# Side-chain requirements for a minibinder against a MutT-like protein

A tryptophan followed by two prolines stands out on one loop of the target, a MutT-like protein from Intrasporangiaceae. The starting design, an 80-residue helical minibinder, contacts this loop, a second loop bearing leucine and tryptophan, and a neighbouring charged patch.

Target sequence: MSPARARTSAGILPIHVGADGVVRVLIGHMGGPLWARKDERAWSIIKGEFDPETESPRQAAEREWAEETGLPVPQGDWFEMGTVKQSGGKVVHAFAVLVTEPFDVPAGAGNTVTTQWPPRSGTSITFPEIDRTQWCTLQEAGPRVVAAQEAFLERLELPQ

Starting binder sequence: GDDELFDALVDVIFEHMKDVAEKLYGDNADEIVKDMFISQGITTFADLAAEFKEWIKKAYGDDYDEAVEMFFDEFAESLQ

The predicted pose of the binder on its target:
């Protein structure tokens, strides 16, 4: 059959538990004009595609974190969150990192896209792949993330 | 018909691209963009849908499946 591999992505999901006992996760809002005015289903863990023949999911998650945030990999306790399947059969690996304090991601640190709009017009637009990040409670994050990624949040609610 | 679907698709594209298109082309941006599609030979719903899907794939890389689903779900809802 076709030798084509399913697309795969990996990402890091920082987690903080506040003094109030509330779990918060750091997620990124997808950039560009299609999502610019959307909040629901417009957020994702910070992730990117990788070739599993050349990188492990953990290596890819760390590399993509640095590329998109400009920050060192978060320090803390690491947990494998497993995978979810997104549209088109894409498999997304997530690694949670429990950090002791929340942190900010600097604006403009990540990758940008330059593309012609309208198509074949000779006129280009540029936008960030992730245009902002936010620490969200699990209740806030649920309706915000790509639907398949709700499973990662559900796995956090049942840590035992 | 096809003309109604084509126009509906142009409208949904423009709703998303409005700020960018108006910055580039001013107050008549929707007509200018529609005329650009037509001048490129994109005159049917199928051709426009294919062209815009291809644009999404180039623009959104890792997330393009989600972008295509979100956009065309909105388009389908707009036909109600």
């Amino acid at each position: 059959m076709s030798p084509a591999r399913a697309r795969t992505s990996a990402g890091i999901l920082p987690i903080h538990v506040g003094a109030d006992g509330v779990v918060r996760v750091l997620i990124g809002h997808m950039g560009g004009p299609l999502w610019a005015r959307k909040d629901e289903r417009a957020w994702s863990i910070i992730k990117g595609e990788f070739d599993p023949e050349t990188e492990s999911p953990r290596q890819a998650a760390e590399r993509e974190w640095a590329e998109e945030t400009g920050l060192p990999v978060p320090q803390g306790d690491w947990f494998e969150m497993g995978t979810v399947k997104q549209s088109g059969g894409k498999v997304v690996h997530a690694f949670a990192v429990l950090v002791t304090e929340p942190f900010d991601v600097p604006a403009g640190a990540g990758n940008t896209v330059t593309t012609q709009w309208p198509p074949r017009s000779g006129t280009s637009i540029t936008f960030p792949e992730i245009d902002r990040t936010q620490w969200c409670t699990l209740q806030e994050a649920g309706p915000r993330v790509v639907a398949a990624q709700e499973a990662f949040l559900e796995r956090l609610e049942l840590p035992q | 018909g096809d003309d109604e679907l084509f126009d509906a698709l142009v409208d949904v594209i423009f709703e998303h691209m409005k700020d960018v298109a108006e910055k580039l082309y001013g107050d008549n941006a929707d007509e200018i963009v529609k005329d650009m599609f037509i001048s490129q030979g994109i005159t049917t719903f199928a051709d426009l849908a294919a062209e815009f899907k291809e644009w999404i794939k180039k623009a959104y890389g890792d997330d393009y499946d989600e972008a295509v689903e979100m956009f065309f779900d909105e388009f389908a809802e707009s036909l109600q």

All structures and outcomes here are computed rather than measured, with the effect of each swap inferred from how a predictive model rates the interface. Each candidate is built on, and compared with, the parent sequence, meaning the best design so far. Swaps always refer to the binder.

## 1. E15D

E15D is predicted to be neutral. Glu15, in the binder's first helix, only grazes target Arg37, as does the shorter aspartate, so there seems little to gain or lose. The starting design remains the parent.

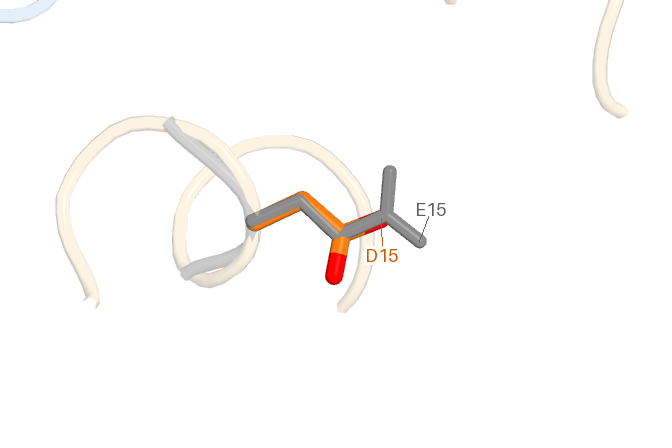
E15D is shown with no target residue near enough to draw; in all close-ups the old side chain is gray, the new one orange and target residues blue. Dashes in these pictures mark polar contacts in a single prediction; some don't hold up in repeat predictions, and the text doesn't count them.

## 2. H16Y+A46K+E51D

H16Y+A46K+E51D is predicted to impair binding severely and is dropped. In the parent, binder His16 rests on target Leu34 and hydrogen-bonds to its backbone. In helix 3, Glu51 forms a salt bridge with target Arg120, while Ala46 has no stable contact. The candidate cannot be placed reliably on the target, so contacts offer no explanation.

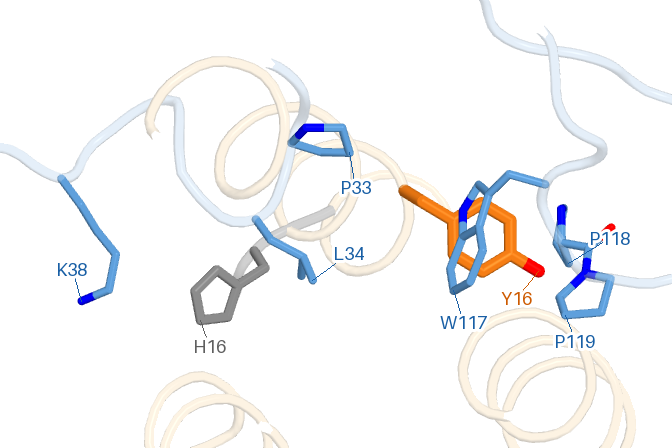
H16Y is overlaid on the parent's pose, near target Pro33, Leu34, Lys38 and Trp117.

## 3. A67T

With A67T, the modelled interaction gets stronger. Ala67, in binder helix 4, touches only target Trp35. Threonine keeps that contact, adds a hydrogen bond to Trp35 and reaches target Leu34. Its hydroxyl and methyl groups plausibly suit a spot that is largely nonpolar but offers a polar partner. The gain comes despite losses elsewhere, including binder His16's hydrogen bond, and this candidate becomes the parent.

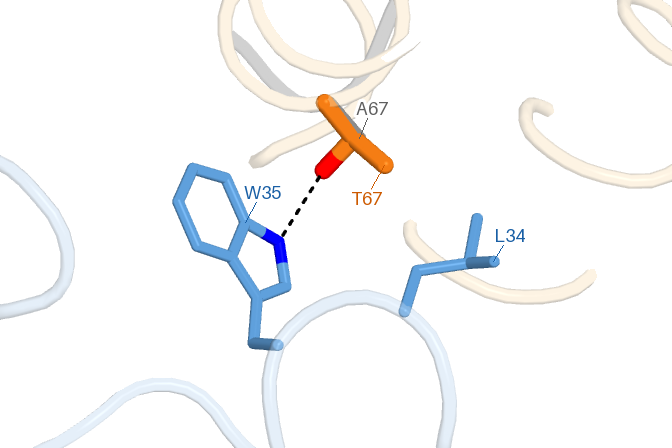
A67T is shown beside target Leu34 and Trp35.

## 4. M17R+D65T+E74F

M17R+D65T+E74F is expected to reduce affinity sharply, and the parent stands. The swaps put a charge where binder Met17 lies against target Pro33 and Trp117, and remove two acids from helix 4, including Glu74, the partner of target Lys38. Either kind of mismatch could be costly, but no trustworthy bound structure emerges to distinguish them.

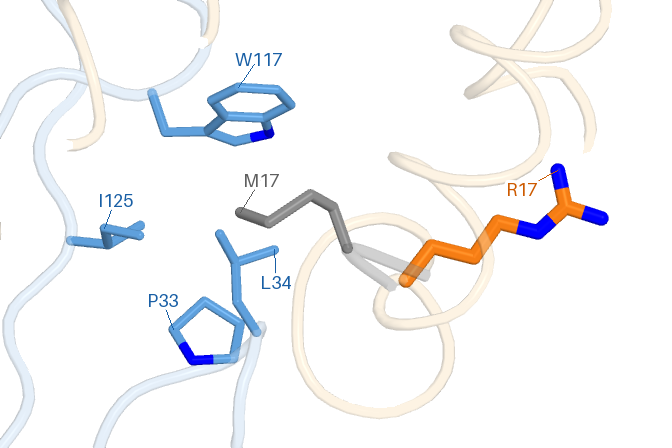
M17R is overlaid on the parent's pose, among target Pro33, Leu34, Trp117 and Ile125.

## 5. E74D

E74D leaves predicted binding essentially unchanged and is not kept. Aspartate preserves the salt bridge from helix 4 to target Lys38, whose long, flexible side chain can presumably accommodate either acid.

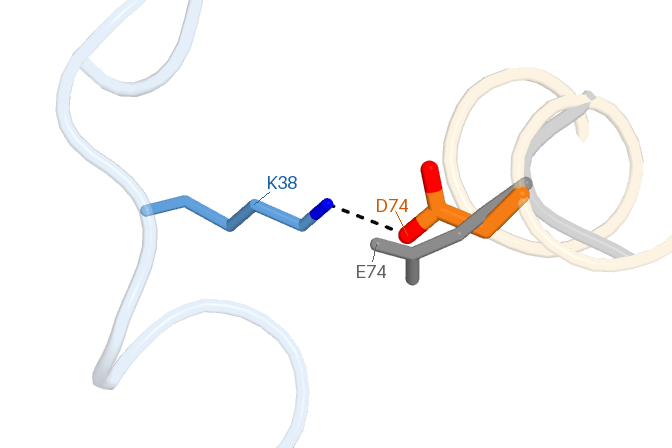
E74D is shown with target Lys38.

## 6. Y25L+K58R+A59M

Y25L+K58R+A59M is far inferior by the score and is discarded. Leucine at binder position 25 largely gives up the tyrosine's packing on target Pro118, while position 58 stays peripheral. Binder Met59 extends beyond target Thr115 to Leu34 and Phe127, but binder Ile13 and Phe52 lose target Trp117. Extra bulk in helix 3 may disturb the fit, although no swap is isolated.

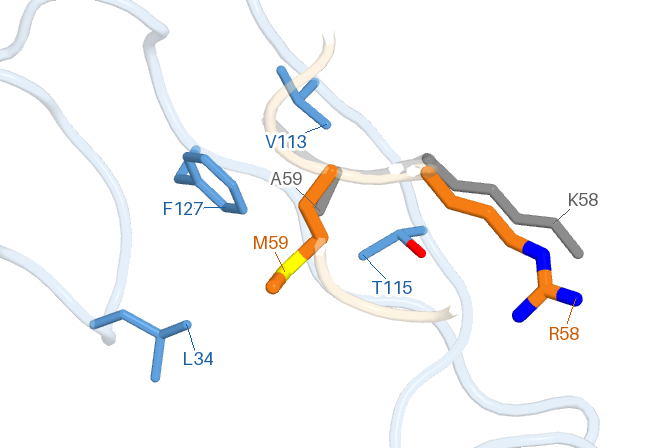
A59M and K58R are shown near target Leu34, Val113, Thr115 and Phe127.

## 7. H16Y+A21Q+D27P

H16Y+A21Q+D27P is predicted to improve binding. In binder helix 1, Tyr16 keeps the contact with target Leu34 and adds Lys38, while Gln21 hydrogen-bonds to target Trp117, where alanine made no lasting contact. Position 27 stays off the interface, though proline might stiffen its loop. Binder Tyr25 also gains a hydrogen bond to target Thr123, and binder Phe37 shifts from target Pro119 to Trp117. Credit belongs to the set, and all three swaps enter the parent sequence.

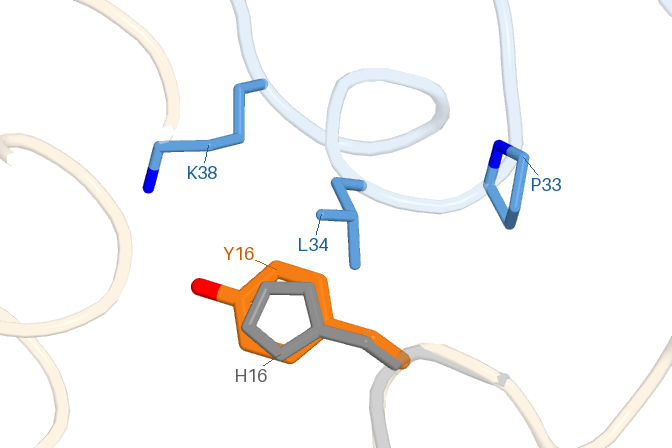
H16Y is shown beside target Pro33, Leu34 and Lys38.

## 8. Y16M+F37I+Q40W

The predicted effect of Y16M+F37I+Q40W is neutral, so the parent is retained. Binder Met16 keeps target Leu34 but not Lys38, and Ile37, in helix 2, loses target Trp117. Binder Trp40 exchanges glutamine's hydrogen bonds to target Pro119 and Arg120 for packing along Pro118 to Ser121. Gains and losses may cancel, or each may be small.

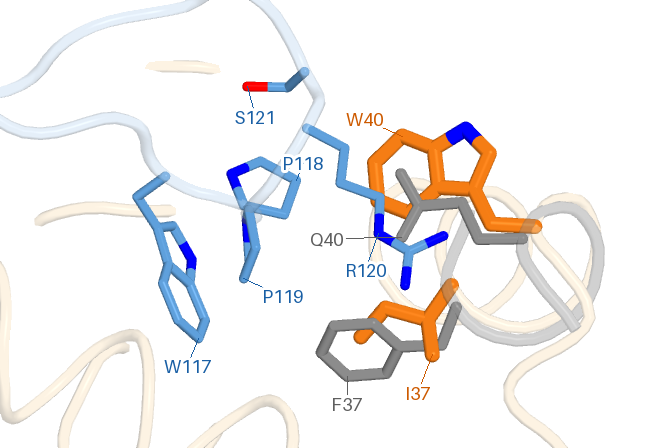
Q40W and F37I are shown along the target loop from Trp117 to Ser121.

## 9. Y25M+M36R+E51L

Y25M+M36R+E51L scores level with the parent and is not adopted. Binder Met25 still covers target Pro118 but loses the hydrogen bond to Thr123. Binder Arg36 also covers Pro118 and bonds to the backbone of target Arg120, while binder Leu51 replaces the salt bridge to that arginine with packing. Polar contacts along this edge appear exchangeable.

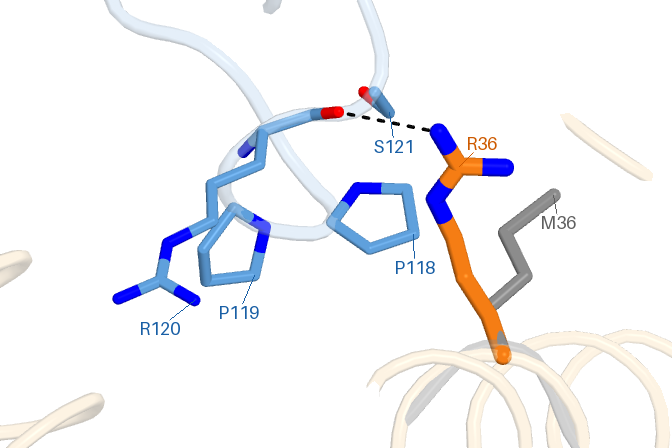
M36R is shown beside target Pro118, Pro119, Arg120 and Ser121.

## 10. W55V+D65L+T67V

The modelled interaction gets much weaker with W55V+D65L+T67V, which is rejected. Trp55, in binder helix 3, spans both target loops, touching Leu34, Thr115, Trp117 and Pro119 and bonding to the Gln116 backbone. Valine retains only Trp117. Binder Val67 has threonine's shape but cannot hydrogen-bond to target Trp35, and binder Leu65 still touches target Ser87. Losing the large indole is a likely cause, though it is not tested alone.

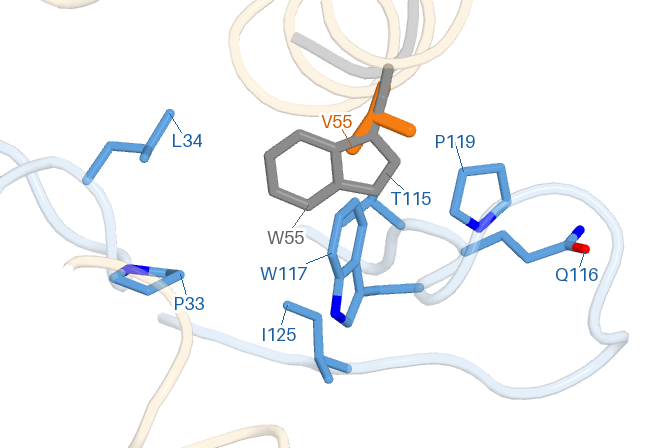
W55V is shown among target residues including Leu34, Thr115, Gln116, Trp117 and Pro119.

## 11. Q40W

Q40W alone is expected to leave affinity about the same. The binder's new indole again lies along target Pro118 to Ser121 in place of two hydrogen bonds, suggesting that broad packing and polar bonding serve comparably here. The parent keeps Gln40.

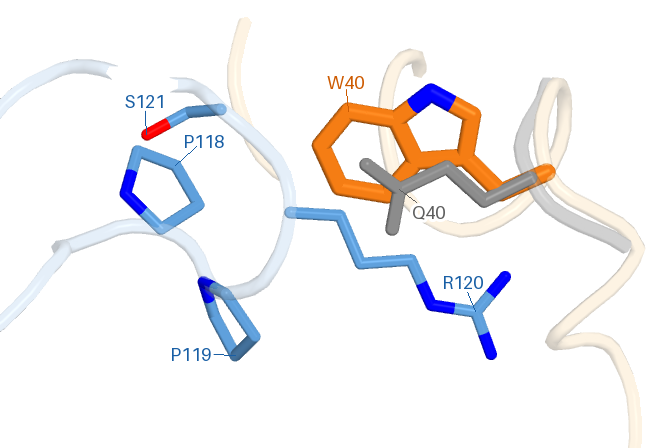
Q40W is shown against target Pro118, Pro119, Arg120 and Ser121.

## 12. Y16M+E66D+T67I

Y16M+E66D+T67I is predicted to be strongly deleterious and is set aside. Binder Asp66 keeps a hydrogen bond to target Gln86 but loses glutamate's salt bridge to Lys90 and contact with Val146. Binder Ile67 loses both target Leu34 and the hydrogen bond to Trp35. Because Met16 was tolerated in candidate 8, the two helix 4 swaps are the likelier cause.

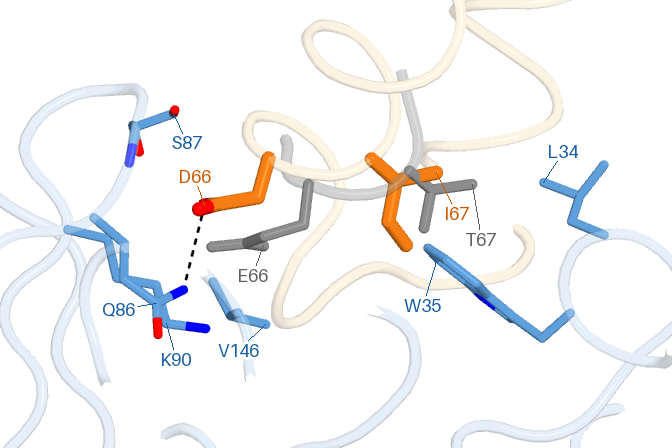
E66D and T67I are shown near target Leu34, Trp35, Gln86, Ser87, Lys90 and Val146.

## 13. Y16H

The reversion Y16H makes no appreciable difference to predicted binding, and Tyr16 stays. Histidine gives up target Lys38 but regains the hydrogen bond to the Leu34 backbone. This suggests that the gain in candidate 7 owes more to binder Gln21, Pro27 or both.

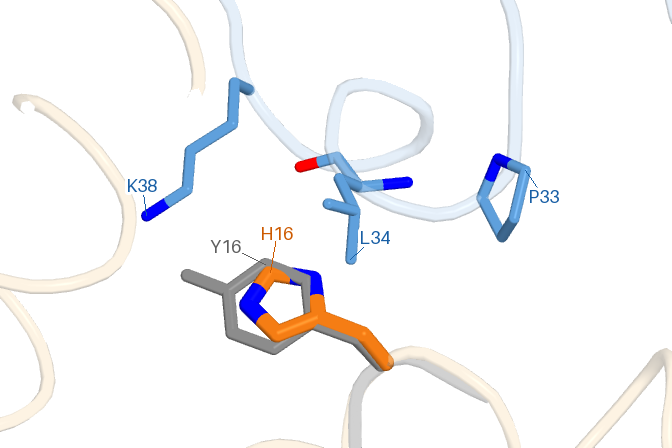
Y16H is shown beside target Pro33, Leu34 and Lys38.

## 14. E15D

On the current parent, E15D is again predicted to be neutral and is not kept. The binder's faint contact with target Arg37 disappears, consistent with a position on the fringe of the interface.

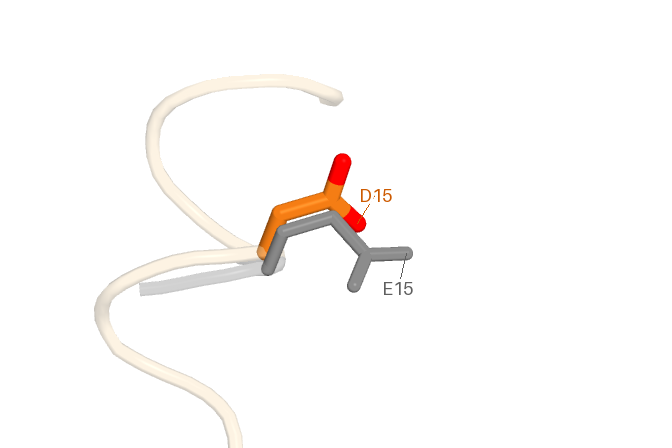
E15D is shown with no target residue close enough to appear.

## 15. Q21S+L24F+A59L

Q21S+L24F+A59L is expected to reduce affinity, so the parent stands. Binder Ser21 preserves the hydrogen bond to target Trp117, but Phe24 keeps only target Thr123, losing Ile125. Binder Leu59 adds target Val113 and Phe127, while nearby binder Trp55 loses target Leu34. As in candidate 6, enlarging position 59 adds local contacts while others vanish, which hints at crowding.

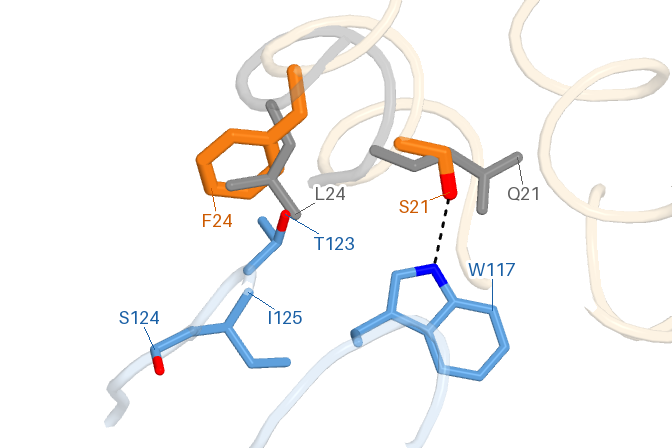
L24F and Q21S are shown near target Trp117, Thr123, Ser124 and Ile125.

## 16. F37W+E51D+D63N

F37W+E51D+D63N is neither superior nor inferior by the score, and is not carried forward. Each swap preserves a partner: binder Trp37 packs on target Trp117, Asp51 pairs with target Arg120, and the loop residue Asn63 meets target Lys47 through a hydrogen bond instead of a salt bridge. With Tyr16 and Asp51 both tolerated here, the loss in candidate 2 may reflect A46K or that particular sequence context.

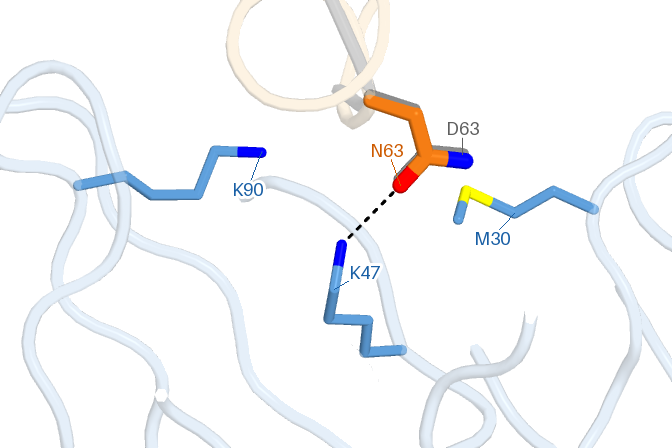
D63N is shown with target Met30, Lys47 and Lys90.

## 17. F52Q+I56H+E69Q

F52Q+I56H+E69Q is predicted to impair binding greatly and is dropped. Both helix 3 swaps withdraw nonpolar packing from target Leu34, and binder Tyr60 loses its hold on that residue too. Binder His56 gains a hydrogen bond to target Trp35, while binder Gln69 loses glutamate's bond to target Ser87. Polar groups probably make poor cover for the leucine, although the effects cannot be separated.

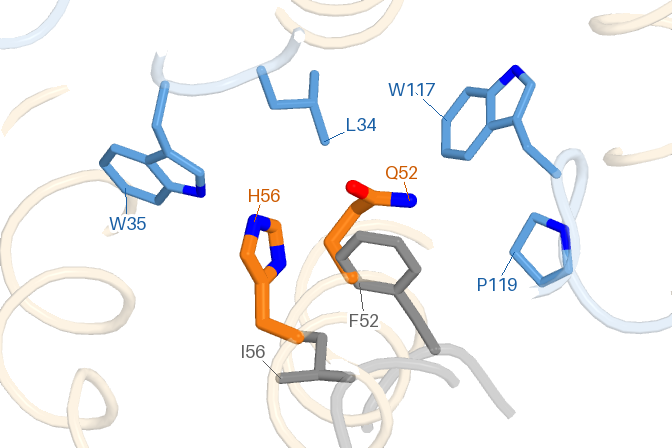
F52Q and I56H are shown near target Leu34, Trp35, Trp117 and Pro119.

## 18. F37I+W55V+T67Y

A large fall in affinity is expected for F37I+W55V+T67Y, which is also discarded. Binder Val55 again touches only target Trp117. Binder Tyr67 reaches target Met30 but forfeits Leu34 and the hydrogen bond to Trp35. Binder Ile37, tolerated earlier, packs on target Trp117 and Pro119. Positions 55 and 67 are the probable sources, but as in candidate 10 they change together.

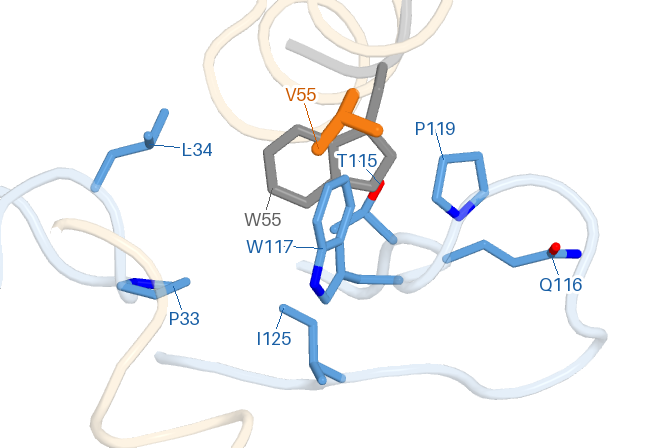
W55V is shown with target residues including Pro33, Leu34, Thr115, Trp117 and Pro119.

## 19. E51R

E51R is predicted to be neutral despite reversing a charge, and is not adopted. Binder Arg51 packs on target Pro119 and Arg120, placing like charges close together. The original salt bridge therefore seems to contribute little, perhaps because water screens these charges.

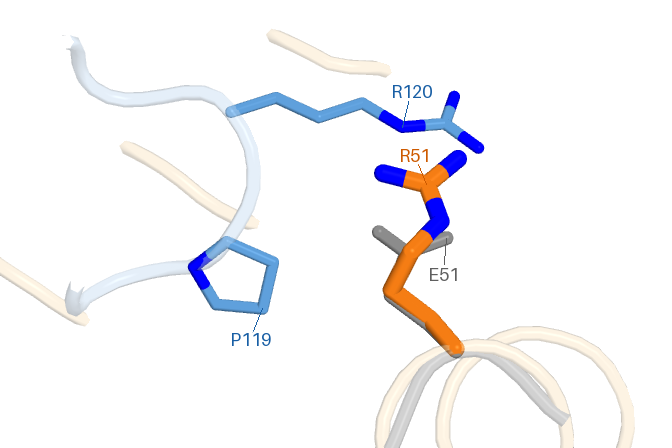
E51R is shown beside target Pro119 and Arg120.

## What the predictions favor

The best design is candidate 7, which carries H16Y+A21Q+D27P+A67T and is far superior to the start by the score, with a confidently predicted interface.

Final binder sequence: GDDELFDALVDVIFEYMKDVQEKLYGPNADEIVKDMFISQGITTFADLAAEFKEWIKKAYGDDYDETVEMFFDEFAESLQ

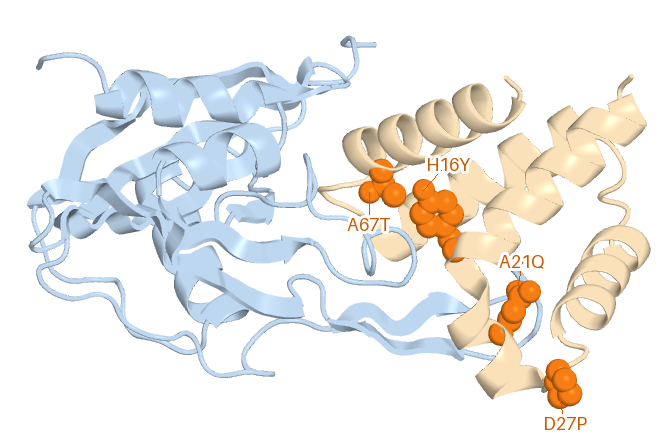
The final complex is shown with the target pale blue, the binder pale orange and side chains that differ from the start as orange spheres.

The predictions favor a nonpolar core over target Leu34, Trp35 and Trp117, supplied by binder Met17, Phe52, Trp55, Ile56 and Tyr60, with a large aromatic at 55 spanning both loops. Small, polar threonine at binder position 67 is the only gain traced to a single swap. A hydrogen-bonding side chain at 21, facing target Trp117, and proline at 27 share in the other gain. Acids at binder positions 62, 66 and 74 complement target Lys47, Lys90 and Lys38, whereas positions 15, 16, 40 and 51 allow some latitude.

The changes to avoid are inferred from combined swaps and are therefore less certain. They are shrinking binder Trp55, placing charged or polar groups at 17, 52 or 56, enlarging Ala59, shortening Glu66, and replacing Thr67 with a side chain that loses its hydrogen bond to target Trp35.